# Nanobody recognition of a basic surface on an Ada metal-binding domain

The site considered here poses a problem of mixed chemistry. It is rich in arginine, whose flexible, charged side chains must trade water for protein partners, yet it also offers small hydrophobic patches and exposed backbone that call for a close fit. The target is a bacterial Ada DNA repair metal-binding domain-containing protein, possibly a single domain of it, and the binder is a nanobody of 121 residues. All structures and outcomes below are model predictions, untested by experiment.

Target sequence: MELLRSDGARWNAMVNKRLDGLDPFVIAVRTTGIYCRVGCPARTPHRENIVFMDSAGQAREAGFRACKRCRPDAGDLSPWRSARDR

Starting nanobody: QVQLQESGGGLVQPGGSLRLSCAASGRTFSDNAMSWFRQAPGKEREFVATALWTGRTTFYADSVQGRFTVSRDNAKNTVYLQMNSLKPEDTAVYYCAINDYDEYGEVFHYWGQGTQVTVSS

Predicted structure:
């Protein structure tokens, strides 16, 4: 259970696009103060600037703002998909 | 009109300390992160530190962790960078930054003009 939430596991799942079976998480970015869904189209942060967090609520409490492109604060926390991928 | 004004740079010996300030004006930044970046000659601008809105959550680049402290005073719309145990490799122009959303939801940064920090014996 802890390994499914580690930064390394979350990074690997994101990079390899193997997100099935993981609890949802958000991508918070320390250089902007914004949190995103996995797969957000607005930016590709460097690994060193990512703060993985368990939920939108955790990110908001820490002081991050929700990205307006991927809307991680709206509905479930599924990975972002473009209109074409739906 | 948003303006960022940095101050507090200067020349200091290795092991010394400086405190940078950056005052924001033009509007209130009630939930924006305020950050410090730096750029040494011939190098790319690099991240130094961020204070999230409350000032309770902060982040630091590995190279400054334990030596620099970022803080903010939201009543004055100001972010600070306390730099202790300064080293020659800290020599750079230091910039403060606030990011925000434009009317289309795209992220952009407000940048200050920068303040020079020189650490030399």

Numbering is sequential along each chain and follows no antibody scheme. Each round mutates the incumbent, the best design so far. All mutations are in the binder, and target residues are identified as such.

## Round 1. D100Y

D100, in CDR3, forms a salt bridge with target R65. The D100Y variant is predicted to be a worse binder than the starting design, which remains the incumbent. Tyrosine finds no stable partner, and binder N99 loses its hydrogen bond to the backbone of target T32. Removing a complementary charge and disturbing the loop may both contribute.

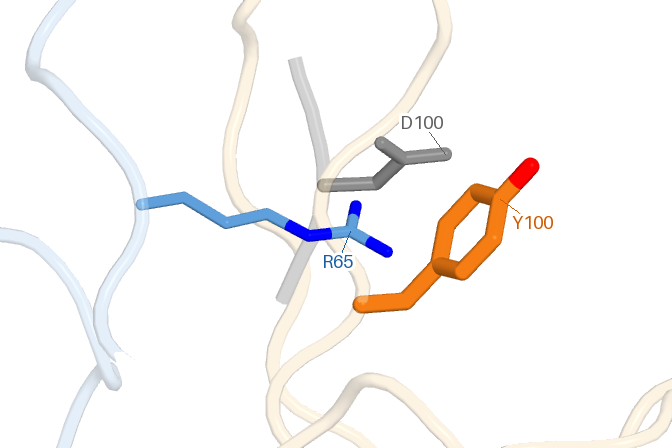
D100Y beside target R65, with the old side chain gray, the new one orange and target residues blue. Here and below, any dashes link polar atoms that lie close in one sampled model; the text counts only contacts that most of the models share.

## Round 2. A33Y and Y101R

A33, in CDR1, grazes target T32 and G33. Y101, in CDR3, rests against target I34, R65 and K68 and hydrogen-bonds to the backbone of target A66. With both mutations, predicted affinity falls sharply, and the pair is discarded. The variant cannot be placed reliably on the target. Tyrosine may crowd the interface, or arginine may be repelled by its basic neighbors, but the effects cannot be separated.

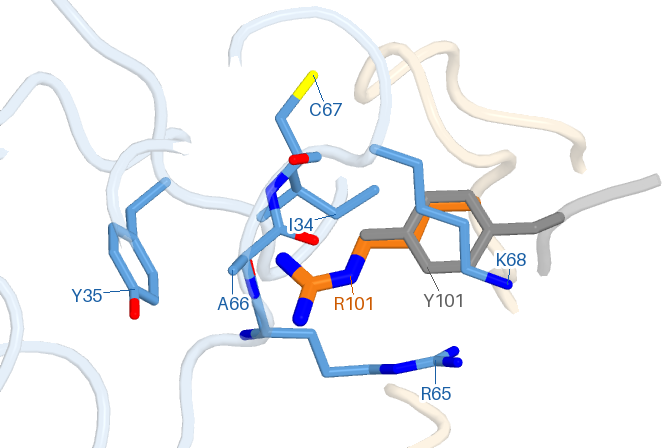
Y101R laid onto the earlier design's pose, with target I34, Y35, R65, A66, C67 and K68.

## Round 3. Y101D

The same tyrosine, lying against target I34, R65 and K68, becomes aspartate. In essence, this leaves modelled binding as it was, and the incumbent stands. The pose shifts, and D101 only skims target K68. Binder D102 now pairs with that lysine, while binder D100 releases target R65. Rearranged contacts appear to compensate for the missing ring.

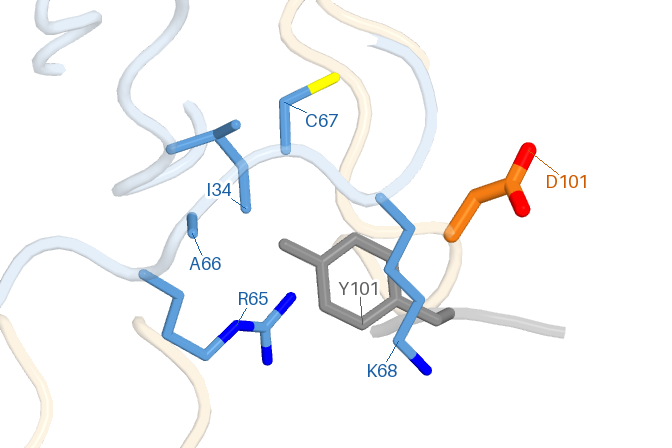
Y101D with target I34, R65, A66, C67 and K68.

## Round 4. N32D and W53R

N32, in CDR1, lies at the edge of target R65, and W53, in CDR2, makes slight contact with target G63. The double variant is predicted to be a better binder and becomes the incumbent.

D32 forms a salt bridge with target R65, while binder D100 loses its own and the backbone of binder N99 gains a hydrogen bond to that arginine. R53 lies against target G63 and hydrogen-bonds to the backbone of target R60, at a helix end. Both changes make chemical sense, since a carboxylate complements arginine and a long donor can reach an exposed carbonyl, but neither can be credited alone.

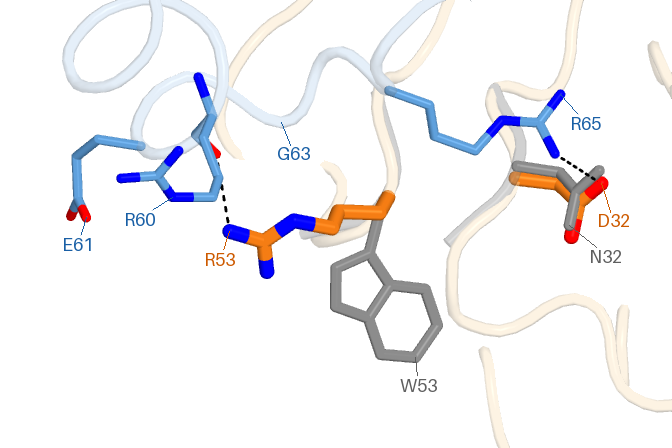
W53R and N32D with target R60, E61, G63 and R65.

## Round 5. D31E

D31, in CDR1, bridges to target R65 in the starting design but only brushes it in the incumbent. With D31E, affinity is expected to stay about level, so the mutation is not retained. Glutamate is equally peripheral, and its extra reach probably matters little with binder D32 already engaging the arginine.

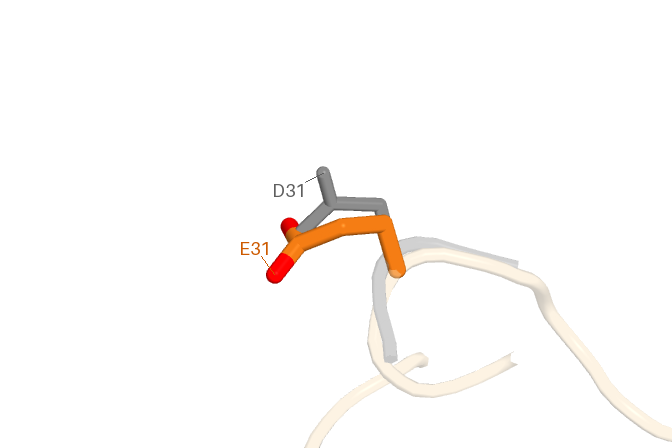
D31E, with no target residue close enough to be drawn.

## Round 6. D31E and Y101G

The mutation at peripheral D31 is combined with removal of the Y101 side chain, which now contacts target I34, C67, K68 and the A66 backbone. The net effect on predicted binding is negligible, and the incumbent is kept. E31 remains marginal. In a shifted pose, G101 makes a backbone-to-backbone hydrogen bond with target K68, and binder E103 replaces E106 as the partner of target R69. CDR3 seems able to engage this basic stretch in several ways.

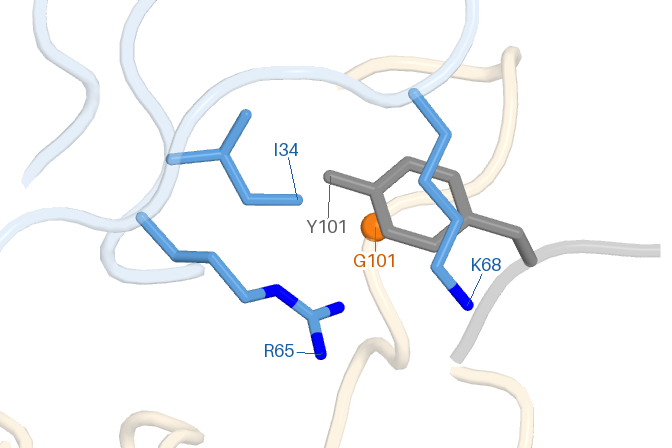
Y101G with target I34, R65 and K68, the old binder laid onto the new pose.

## Round 7. L52I

L52, in CDR2, sits against target G63 and F64. The L52I variant is predicted to be a far worse binder and is set aside. Isoleucine touches the same residues, but the hydrogen bonds from binder R53 to target R60 and from binder N99 to target R65 disappear. These contacts hardly explain so large a loss; branching nearer the backbone may spoil a close fit.

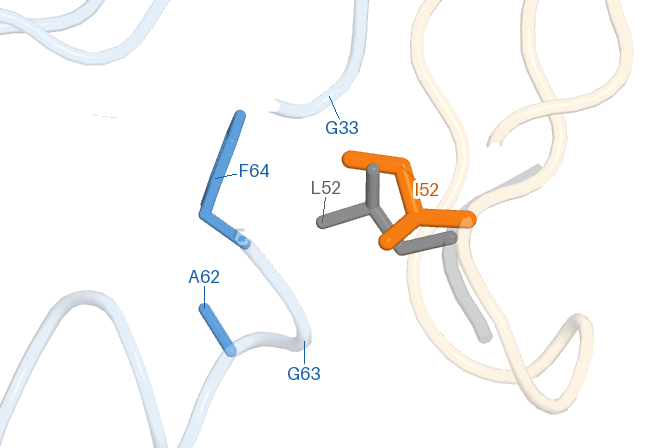
L52I with target G33, A62, G63 and F64.

## Round 8. D31F and L52F

Phenylalanine replaces both D31, at the margin of target R65, and L52, against target G63 and F64. Expected affinity drops steeply, and neither mutation is kept. No dependable binding geometry emerges. A ring may be too bulky at position 52, although the lost acid at position 31 could also contribute.

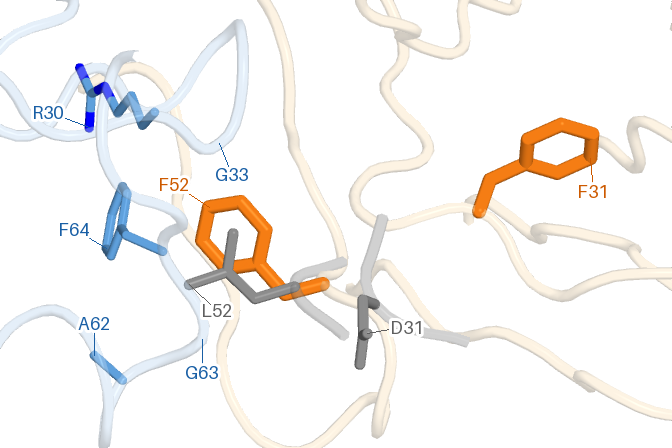
L52F and D31F with target R30, G33, A62, G63 and F64.

## Round 9. L52W

The leucine contacting target G63 and F64 now becomes tryptophan, with no accompanying change. This greatly reduces modelled binding, leaving the incumbent in place. The complex has no well-defined arrangement, which suggests that the space beside the target glycine cannot accommodate an indole.

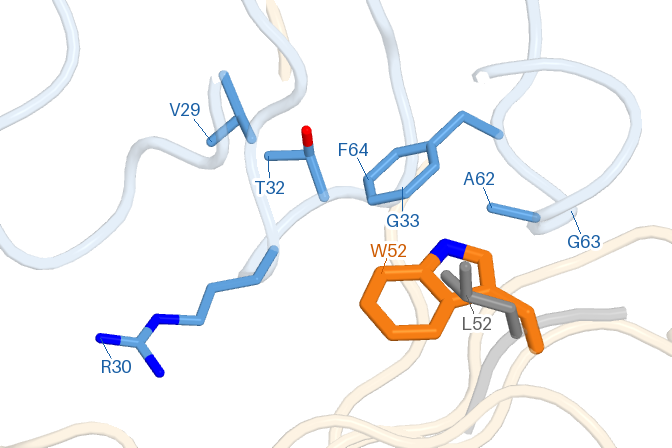
L52W with target V29, R30, T32, G33, A62, G63 and F64.

## Round 10. Y101V

Valine replaces the tyrosine that covers target I34, C67 and K68. The variant is predicted to be neither better nor worse, and is not adopted. V101 retains contact with target I34 and K68. Binder D100 regains its salt bridge with target R65, while binder E106 loses that with target R69. A small aliphatic group apparently suffices when the loop can adjust.

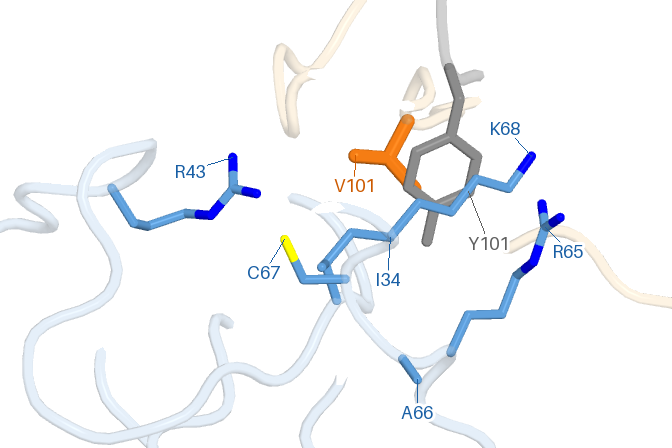
Y101V with target I34, R43, R65, A66, C67 and K68.

## Round 11. R53Q and V107L

R53 contacts target G63 and the R60 backbone, while V107, in CDR3, leans on target T32 and I34. With both mutated, predicted affinity is essentially unchanged, as is the incumbent. Q53 keeps the glycine contact without the hydrogen bond, and L107 touches the same residues as valine. The bond to target R60 may be dispensable, unless leucine offsets its loss.

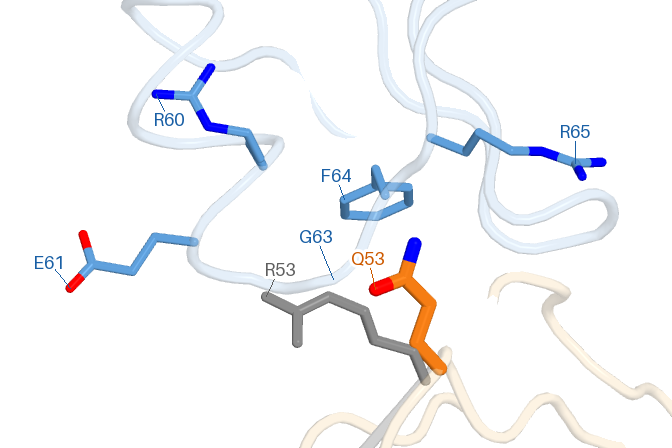
R53Q with target R60, E61, G63, F64 and R65.

## Round 12. R53Q and D100G

R53, the partner of target R60 and G63, again becomes glutamine, and D100, now only loosely near target R65, becomes glycine. Together they reduce predicted binding and are dropped. Q53 grazes target G63, G100 grazes target I34 and R65, and binder N99 loses its backbone bond to that arginine. Round 11 directs suspicion toward D100G, perhaps through lost charge or added flexibility, without isolating it.

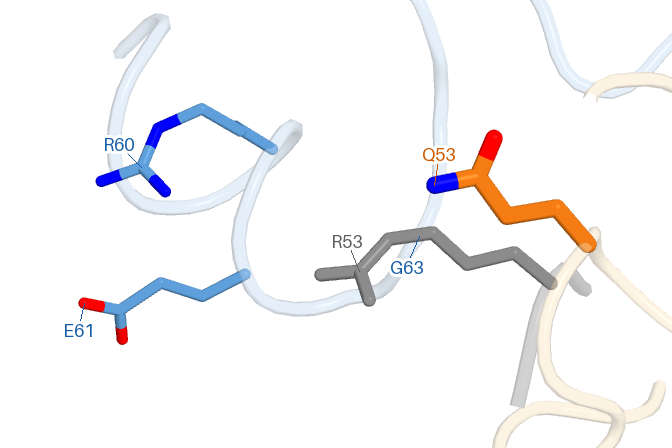
R53Q with target R60, E61 and G63.

## Round 13. L52I and R53N

These adjacent CDR2 residues together contact target R60, G63 and F64. The double variant is computed to be a much weaker binder, and the incumbent stays. I52 moves to target G33, N53 has no lasting contact, and binder F59 leaves target V51. Since L52I alone is similarly damaging, it could account for the result.

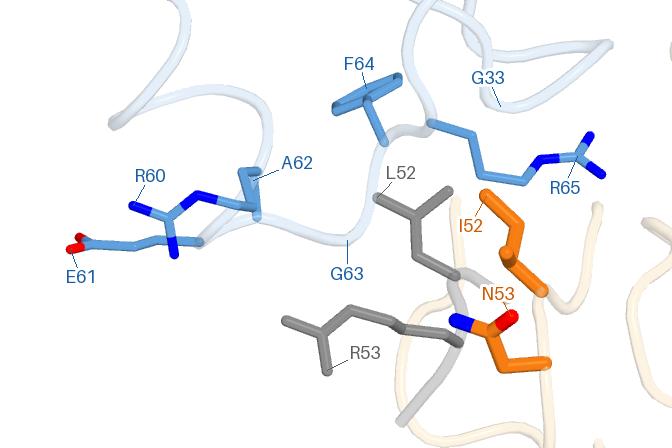
L52I and R53N with target G33, R60, E61, A62, G63, F64 and R65.

## Round 14. S35Q

S35, in CDR1, lightly touches target R30 and T31. With glutamine here, affinity is expected to decrease, so serine is retained. Q35 makes only glancing contact with target T31 and T32, and binder framework residue F37 loses its contact with target T31. The longer side chain may hold the target loop away from the framework.

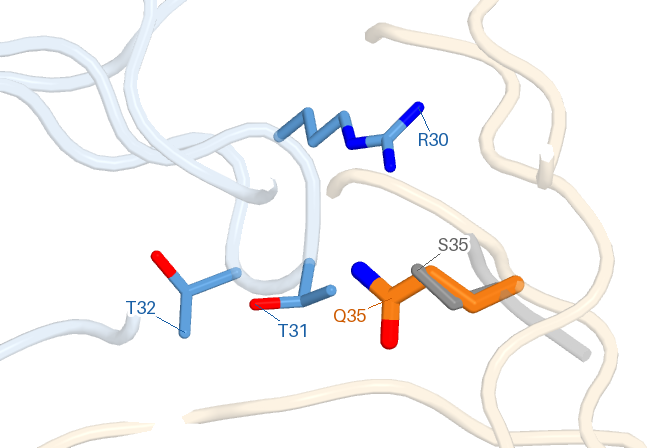
S35Q with target R30, T31 and T32.

## Round 15. E106W

E106, in CDR3, forms a salt bridge with target R69. The mutation leaves predicted binding much as it was and is not carried forward. Tryptophan finds no consistent partner, and binder V107 loses contact with target I34. The bridge probably contributes little, as is common for solvent-exposed ion pairs.

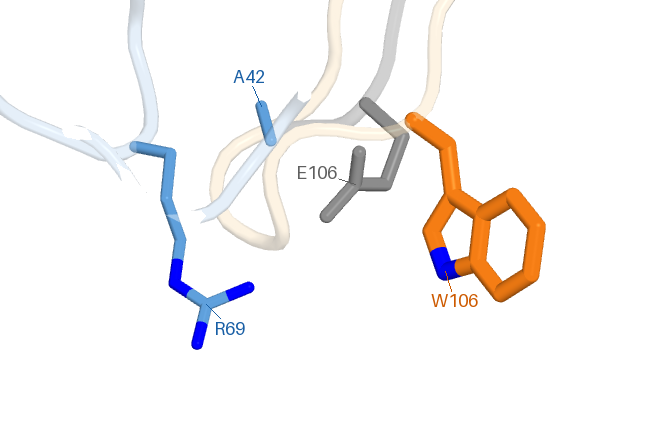
E106W with target A42 and R69.

## Round 16. L52D

Aspartate replaces the leucine seated against target G63 and F64. The variant is predicted to be a far poorer binder and is rejected. No credible pose is obtained. Despite the basic surroundings, this patch is largely nonpolar, and burying a carboxylate there probably carries a heavy desolvation cost.

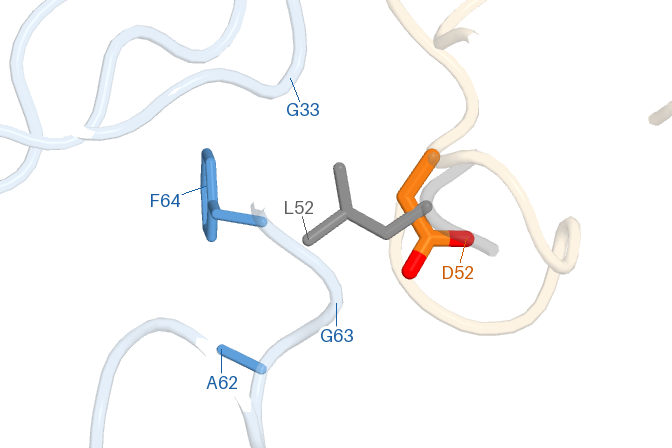
L52D with target G33, A62, G63 and F64.

## Round 17. N99A

N99, in CDR3, lies against target T32 and hydrogen-bonds to its backbone, while its own backbone bonds to target R65. With N99A, predicted affinity increases, and the variant becomes the incumbent.

Alanine keeps the contact with target T32 but neither hydrogen bond. Binder H109 now bonds to the backbone of target T31, and binder Y101 regains contact with target R65. The smaller side chain may let CDR3 settle more closely while avoiding the cost of desolvating an amide.

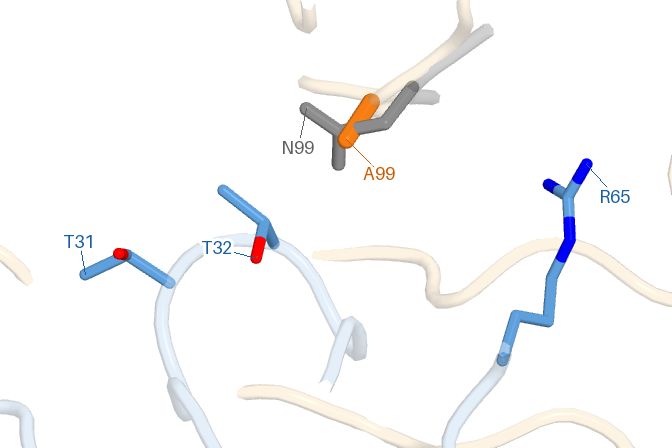
N99A with target T31, T32 and R65.

## What the predictions favor

The best design carries N32D, W53R and N99A. It is predicted to bind far better than the starting nanobody, although its modelled interface is only moderately certain.

Final nanobody: QVQLQESGGGLVQPGGSLRLSCAASGRTFSDDAMSWFRQAPGKEREFVATALRTGRTTFYADSVQGRFTVSRDNAKNTVYLQMNSLKPEDTAVYYCAIADYDEYGEVFHYWGQGTQVTVSS

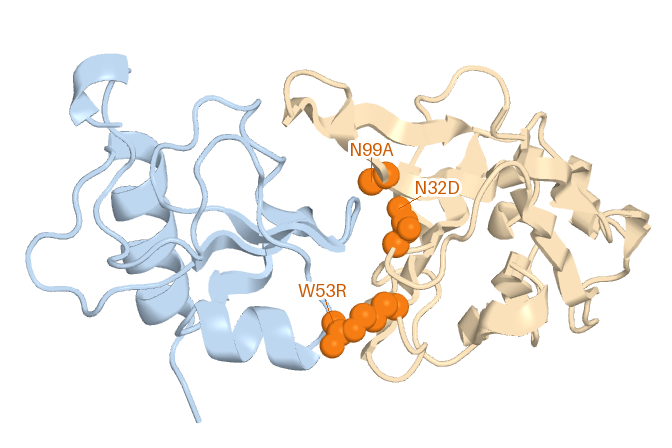
The whole final complex, with the target pale blue, the binder pale orange and side chains that differ from the start as orange spheres.

The predictions most clearly favor leucine at binder position 52, against target G63 and F64; every variant with an isomeric, aromatic or acidic replacement fares far worse. Binder F37, F47 and F59 provide an aromatic surface for target R30, T31, V51 and F64, supported by hydrogen bonds from binder T50, T57 and Y60, although none of these is varied. Near target T31 and T32, small side chains are preferred: serine at binder position 35 and alanine at 99.

Around this center, the models favor aspartate at binder position 32, facing target R65, together with arginine at 53, reaching the backbone of target R60 and G63. Binder D100 is best retained, whereas positions 101 and 106 tolerate substantial change. The changes to avoid are any reshaping of L52, added bulk at position 35, and the pairing of tyrosine at 33 with arginine at 101.